# Shaping a nanobody against ComFB

The binder covers a surface of ComFB, a competence protein from Bacilli, made of helices and neighboring loops. It is a nanobody whose CDR2 and nearby framework meet the loops, while its CDR3 lies across the helices.

Target sequence: MAKPILKNVTEEIVLGLVRFLLQSPDYQTFCDCDDCQMTIASEALNNLPTYYVSSNDAREEAFIALKAPEQLEKINKRIITAIHTAGKKTNHKN

Starting nanobody: EVQLLESGGGEVQPGGSLRLSCAASGFTFSNYRMSWYRQAPGKQREWVSTIKILGFTFYAESVKGRFTISRDNAKNTLYLQMSSLRAEDTAVYYCAKKEYLFGELFFPEIVYWGQGTLVTVKP

The predicted pose of the binder on its target:
């Protein structure tokens, strides 16, 4: 019997996108240490709806739904806002 | 195969300076951000500094203004210039290359560590 799961798919997408954006050329001026990543992700997630699923099939369907262009735009906007607010406060620049 | 070799550690008096080096091989050095970590006896390994591929630098609060990270892409070498050293800076210092897996594996990252170089700040 497969082990039951409980996953927030929005969290999975946000964490991946935070790491991707922070490594991109546009965000080279922001720290990407583990603490900064978590600070940015938590700020973004607190301003995004959750998407909980309880099976791997439902998880895959949720990824497809949340990767639709309009949904990704909403998620990206919240992450970009979180980078410039929470990331700026915890940015480890000299 | 990724290899990282730290050097330059030693004993120093408080207020002294040291320069650490990390010789890198087995990957295209200039394409990756590089970091320094340290681990004091009995403590968890902690992040010290990062230099990103376009040259921007970041420092833990505990080392800001005292440590300077740099890189020489032609020599595949990462540096950490440490000054105004304190007893709490005593630790094994590690060079690190981190890769993030995006897509299928959101959280797993692959971290390549050197063997470390010991820095001791005497009382």
């Amino acid at each position: 019997m497969a082990k039951p799961i409980l996953k927030n798919v929005t969290e999975e997408i946000v964490l991946g996108l935070v790491r991707f954006l922070l490594q991109s050329p546009d965000y080279q001026t922001f720290c990407d240490c583990d603490d900064c990543q978590m600070t940015i992700a938590s700020e973004a997630l607190n301003n995004l709806p959750t998407y909980y699923v309880s099976s791997n099939d439902a998880r895959e369907e949720a990824f497809i739904a949340l990767k639709a262009p309009e949904q990704l735009e909403k998620i990206n906007k919240r992450i970009i806002t979180a980078i410039h607010t929470a990331g700026k406060k915890t940015n480890h620049k000299n | 195969e990724v290899q990282l070799l730290e050097s330059g550690g030693g004993e120093v008096q408080p207020g002294g300076s040291l320069r650490l080096s990390c010789a890198a091989s087995g990957f295209t050095f200039s394409n990756y951000r590089m970091s320094w970590y340290r681990q004091a006896p009995g403590k968890q390994r902690e992040w010290v500094s990062t230099i990103k591929i376009l040259g921007f630098t970041f420092y833990a609060e505990s080392v800001k203004g005292r440590f300077t990270i740099s890189r020489d892409n032609a020599k595949n070498t990462l540096y950490l210039q440490m000054s105004s050293l304190r007893a709490e800076d005593t630790a094994v210092y590690y060079c690190a290359k981190k890769e993030y897996l995006f897509g299928e594996l959101f959280f797993p990252e692959i971290v390549y560590w050197g063997q470390g170089t010991l820095v001791t700040v005497k009382p």

Every structure and outcome here is a computer prediction, and none comes from an experiment. Residues are numbered sequentially along each chain, with no antibody numbering scheme. Each candidate makes substitutions in the template, the best nanobody so far.

## The CDRs across the loops and helices

What does L54N+F106K do? In CDR2, L54 rests against target Q28, and in CDR3, F106 covers target E12, I13, G16 and F63.

Predicted affinity decreases sharply, and the candidate has no reliable placement. A charged lysine probably suits the largely nonpolar helical patch poorly, though the asparagine may also contribute.

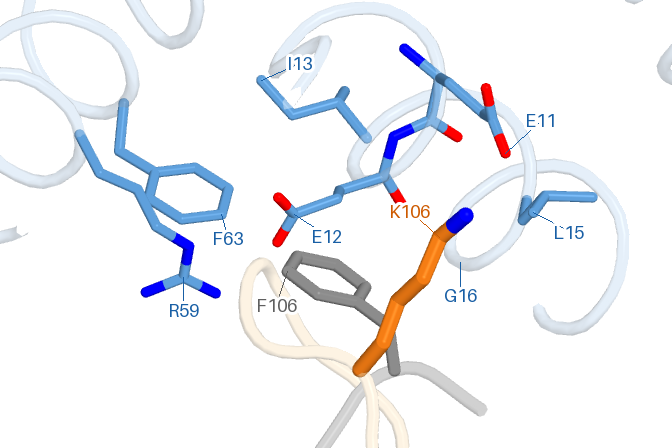
F106K is overlaid on the template's pose near target E12, I13, G16 and F63, with the old side chain gray, the new one orange and target residues blue. Here and below, any dashes link polar atoms that lie close in one sampled model; the discussion ignores those that don't recur across predictions.

How does R33Y+F58S fare? R33 in CDR1 touches target Q23 and forms a salt bridge with D32. F58 in CDR2 lies against target T29, F30, C31, H92 and K93.

This candidate ranks far lower, and its binding position is uncertain. Tyrosine cannot supply arginine's charge, and serine is too small to span the target's loops, so either loss could be responsible.

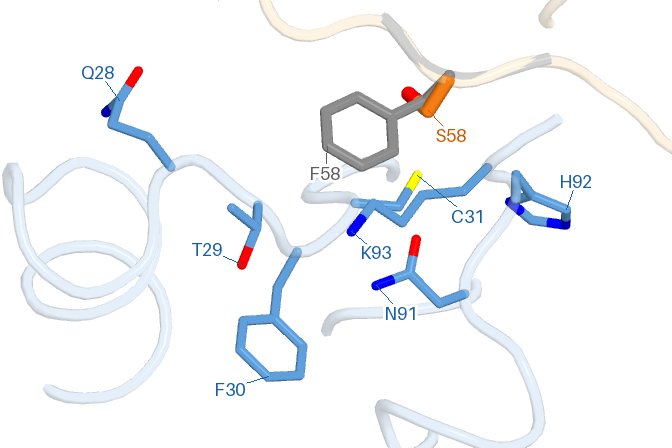
F58S is overlaid on the template's pose among target T29, F30, C31, H92 and K93.

What happens with F56M+F106I? F56 in CDR2 contacts target Q28 and T29, while binder F106 sits on the helical patch.

Computed binding goes down steeply, with no dependable pose. Both replacements are hydrophobic, which suggests that shape or size also matters at one or both sites.

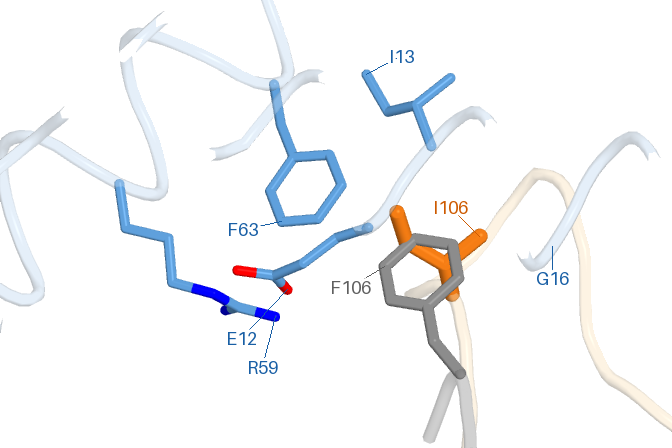
F106I is shown with target E12, I13, G16, R59 and F63.

What about I53D+F58E, both in CDR2? I53 only grazes target Q28, whereas F58 bridges the target loops carrying C31 and H92.

The pair ranks far below the template and cannot be placed with confidence. Acidic groups are costly to bury and may be repelled by target D32, and the ring at binder position 58 is gone as well.

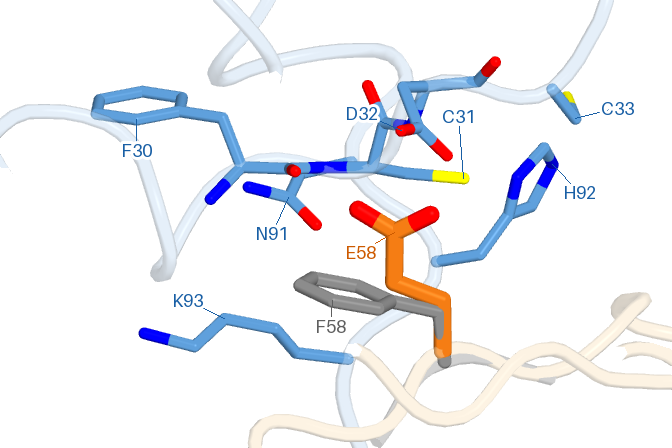
F58E is overlaid on the template's pose near target F30, C31, D32 and H92.

Where does K52Y+F107I rank? K52 in CDR2 hydrogen-bonds to the backbone of target L22, Y27 and F30 and pairs with the charge of D32. F107 in CDR3 lightly brushes target R19.

It ranks much lower, and no convincing complex emerges. Losing the lysine is the likelier cause, since tyrosine cannot mimic a compact, charged tip surrounded by backbone oxygens, but the two effects are not separated.

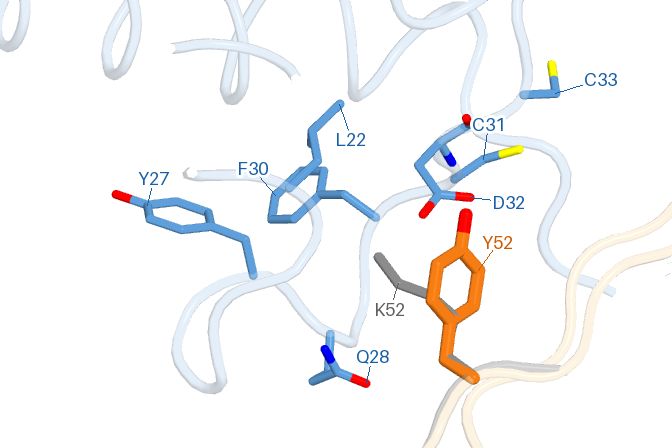
K52Y is overlaid on the template's pose beside target L22, Y27, F30 and D32.

What comes of adding hydroxyl groups with F58Y+F102Y? Binder F58 sits between the target's loops, and F102 in CDR3 makes no consistent contact.

Predicted affinity decreases greatly, leaving the pose unresolved. The site around binder position 58 may lack room or a partner for a hydroxyl, although Y102 could share the blame. The starting nanobody remains the template.

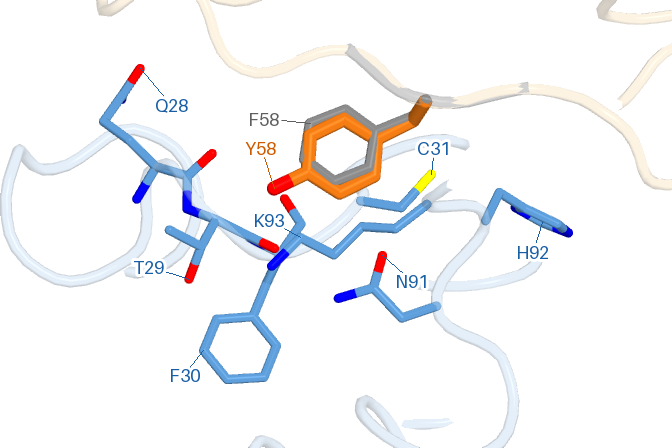
F58Y is overlaid on the template's pose with target T29, F30, C31 and H92.

## The target's tail and the Q28 loop

How does Y59R+E104S compare? Y59 in CDR2 makes a backbone-to-backbone hydrogen bond with target H92 and touches N94. E104 in CDR3 has no regular partner.

Predicted affinity increases, and this candidate becomes the template. Binder R59 keeps those contacts and adds hydrogen bonds to the backbone of target H92 and K93, while S104 just reaches target F63. Binder L105 gains contact with target L17 and binder F106 with target R59, though framework K64 leaves target H92. The gain could come from the target's C-terminal tail or from a resettled CDR3.

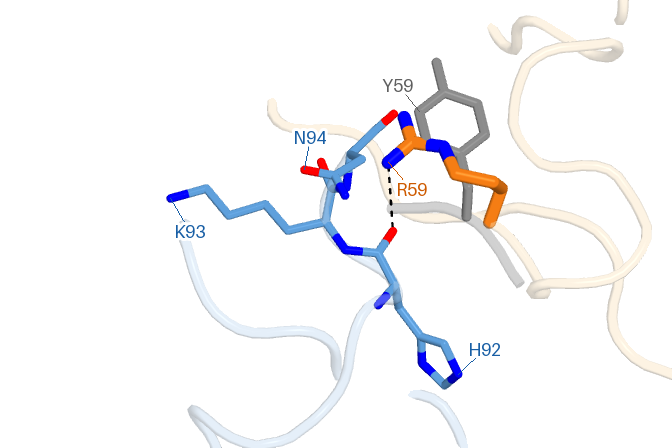
Y59R is shown beside target H92, K93 and N94.

What follows from F58W+F102E? Binder F58 still spans the loops, and in this template F102 leans on target F20.

Computed binding goes far down, with no trustworthy pose. Tryptophan may be too bulky for a site that fits phenylalanine closely. Every replacement of F58 accompanies a large drop, though always alongside a second substitution.

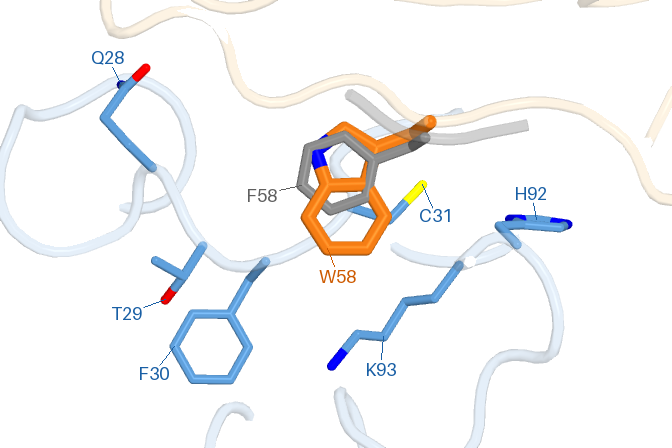
F58W is shown among target T29, F30, C31, H92 and K93.

What is the effect of L54H+T57E in CDR2? L54 touches target Q28, and T57 skims target H92 and K93.

The candidate ranks far lower and has no well-defined position on the target. Histidine changes the side chain's shape and glutamate adds charge, but such modest contacts do not explain so large a drop.

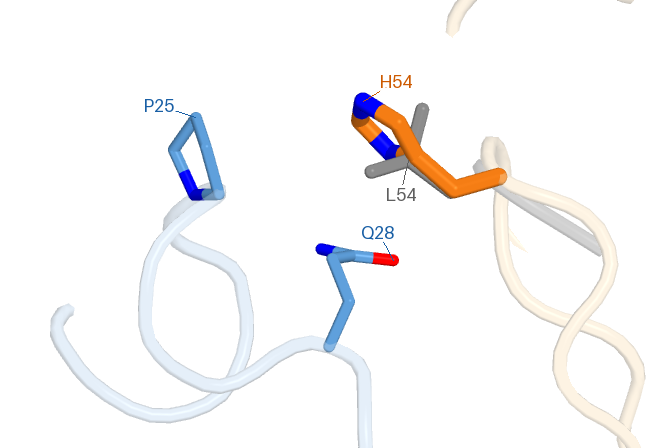
L54H is shown near target P25 and Q28.

## The helical face and the edge of CDR2

What does I53Y+Y100V change? The backbone of binder I53 now hydrogen-bonds to target Q28. Y100 in CDR3 lies against target R19 and Q23 and hydrogen-bonds to Q37.

Computed binding goes up, and both substitutions enter the template. Y53 rests on target Q28, and V100 still meets target R19 and Q23, without the Q37 bond. Binder F107 and E109 gain contacts with target R19, and K64 bonds to target N94, while L105 leaves target I13 and L17. The smaller valine may let CDR3 settle around R19, or the new tyrosine may supply the gain.

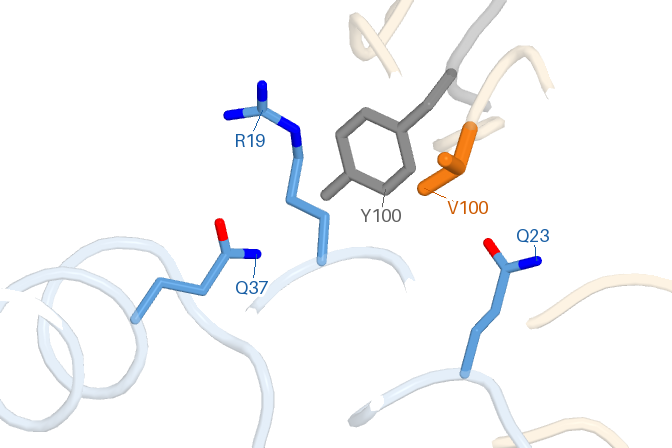
Y100V is shown with target R19, Q23 and Q37.

How does L105Q+E109D in CDR3 turn out? L105 contacts target F63 and K67, with a backbone hydrogen bond to the latter. E109 touches target R19 and lies near the similarly charged D34.

Predicted affinity decreases markedly. D109 forms a salt bridge with target R19 but stays near D34, and Q105 only brushes target E60 and F63. Binder V100 loses target Q23, and K64 loses its bond to target N94. Lost nonpolar packing plausibly outweighs the new salt bridge.

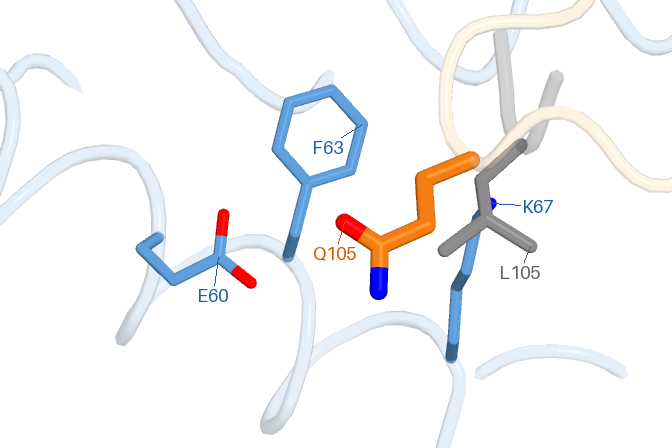
L105Q is shown with target E60, F63 and K67.

And T50E+L54M in CDR2? T50 makes slight contact with target D32, and L54 lies on target Q28.

This pair ranks far lower, without a credible pose. Glutamate would bring negative charge near target D32 and might disturb its salt bridges to the binder. An effect of the methionine cannot be excluded.

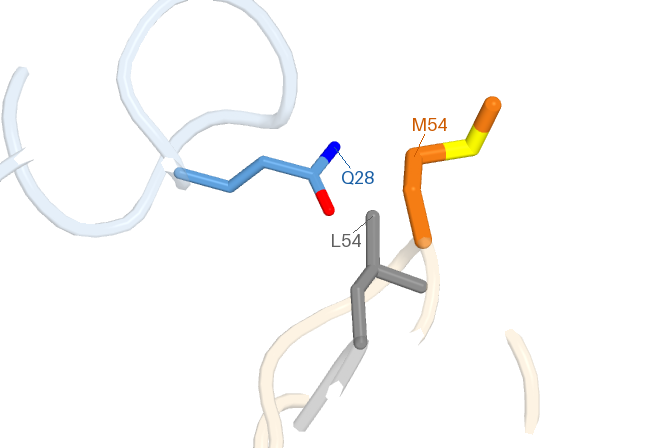
L54M is shown beside target Q28.

What happens to the interface with F102E+F106L? Binder F102 rests on target F20, and F106 on target E12, R59 and F63.

The candidate ranks higher and takes over as the template. E102 keeps the contact with target F20. L106 retains target E12 and F63, and its backbone hydrogen-bonds to target R19. Binder L105 trades target F63 for L72, and E109 is no longer close to target D34, though K64 loses its bond to target N94.

Leucine may fit this patch better than charged lysine or isoleucine, which branches next to the backbone, but neither substitution is tested alone. The presence of F102E here also points to tryptophan as the trouble in F58W+F102E.

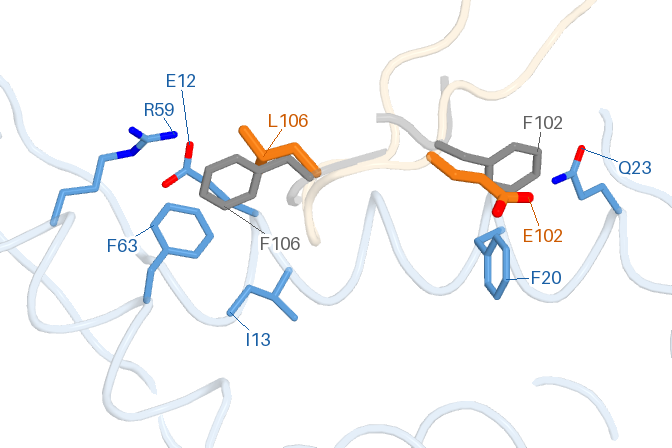
F106L and F102E are shown with target E12, I13, F20 and F63.

Where does L105V+E109H land? Binder L105 now reaches target I13, K67 and L72, and E109 touches target R19.

Computed binding goes down a long way. V105 meets target F63 and K67 but misses I13 and L72, while H109 stays on target R19. Valine may be too short, and histidine gives up a negative charge beside the arginine.

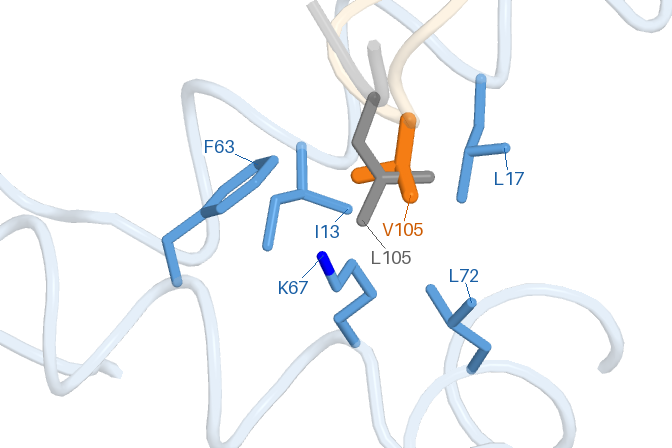
L105V is shown among target I13, F63, K67 and L72.

## The tail and the helical patch

What results from R59Y+L105I? Binder R59 hydrogen-bonds to target H92 and N94 and touches K93, while L105 sits against target I13, K67 and L72.

Predicted affinity is essentially unchanged, so the template stays. I105 keeps leucine's partners and adds target F63. Y59 preserves the backbone pairing with target H92 and the contact with N94, and binder K64 regains target H92. Isoleucine appears large enough to stand in for leucine here.

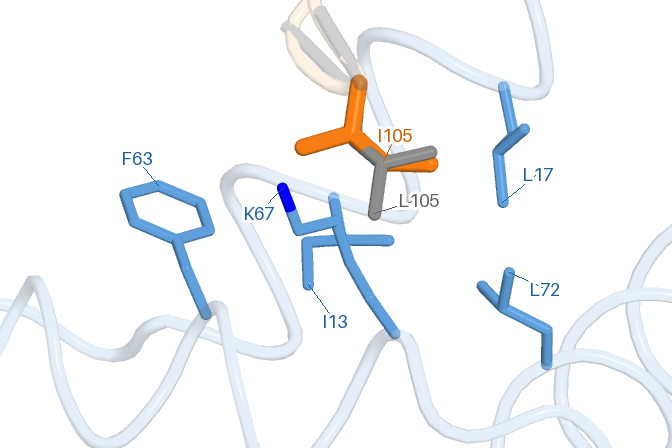
L105I is shown among target I13, F63, K67 and L72.

How does Y53V+R59Y rank? Binder Y53 lies against target Q28 and bonds to it through its backbone, and R59 engages target H92, K93 and N94.

It ranks about level with the template, which is kept. V53 retains the backbone bond to target Q28, and Y59 the one to target H92. Both positions seem to work mainly through their backbones, which cautions against crediting the earlier gains to the Y53 or R59 side chains.

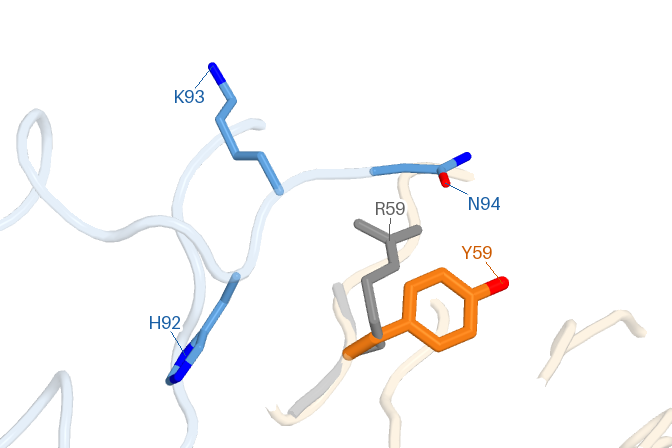
R59Y is shown beside target H92, K93 and N94.

## The whole interface

The best design carries I53Y+Y59R+Y100V+F102E+E104S+F106L. It ranks far higher than the starting nanobody, and its interface is predicted with moderate confidence.

Final nanobody: EVQLLESGGGEVQPGGSLRLSCAASGFTFSNYRMSWYRQAPGKQREWVSTIKYLGFTFRAESVKGRFTISRDNAKNTLYLQMSSLRAEDTAVYYCAKKEVLEGSLLFPEIVYWGQGTLVTVKP

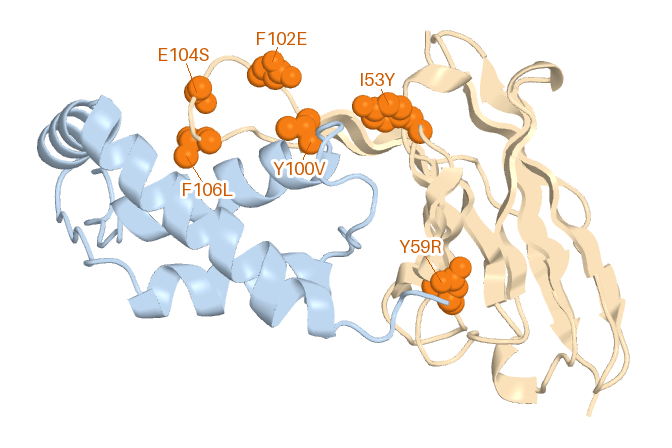
The final complex has the target in pale blue, the binder in pale orange and the side chains that differ from the start as orange spheres.

On ComFB's loops, the predictions favor phenylalanine at binder position 58, with framework W47 also meeting target C31 and H92. They favor keeping the positive R33 and K52 beside target D32, with the lysine also bonding to the loop backbone, and keeping L54 and F56 against target Q28. Binder positions 53 and 59 accept more than one side chain.

On the helices, they favor aliphatic side chains: valine at binder position 100, leucine or isoleucine at 105 and leucine at 106. Binder F107 covers target G16, L17 and F20, while E109 and the CDR3 backbone engage target R19.

Because the substitutions come in pairs, individual preferences are inferences. On that basis, the predictions argue against replacing binder F58, removing positive charge or adding acids near target D32, putting a short or polar residue at binder position 105, and placing lysine or isoleucine at 106.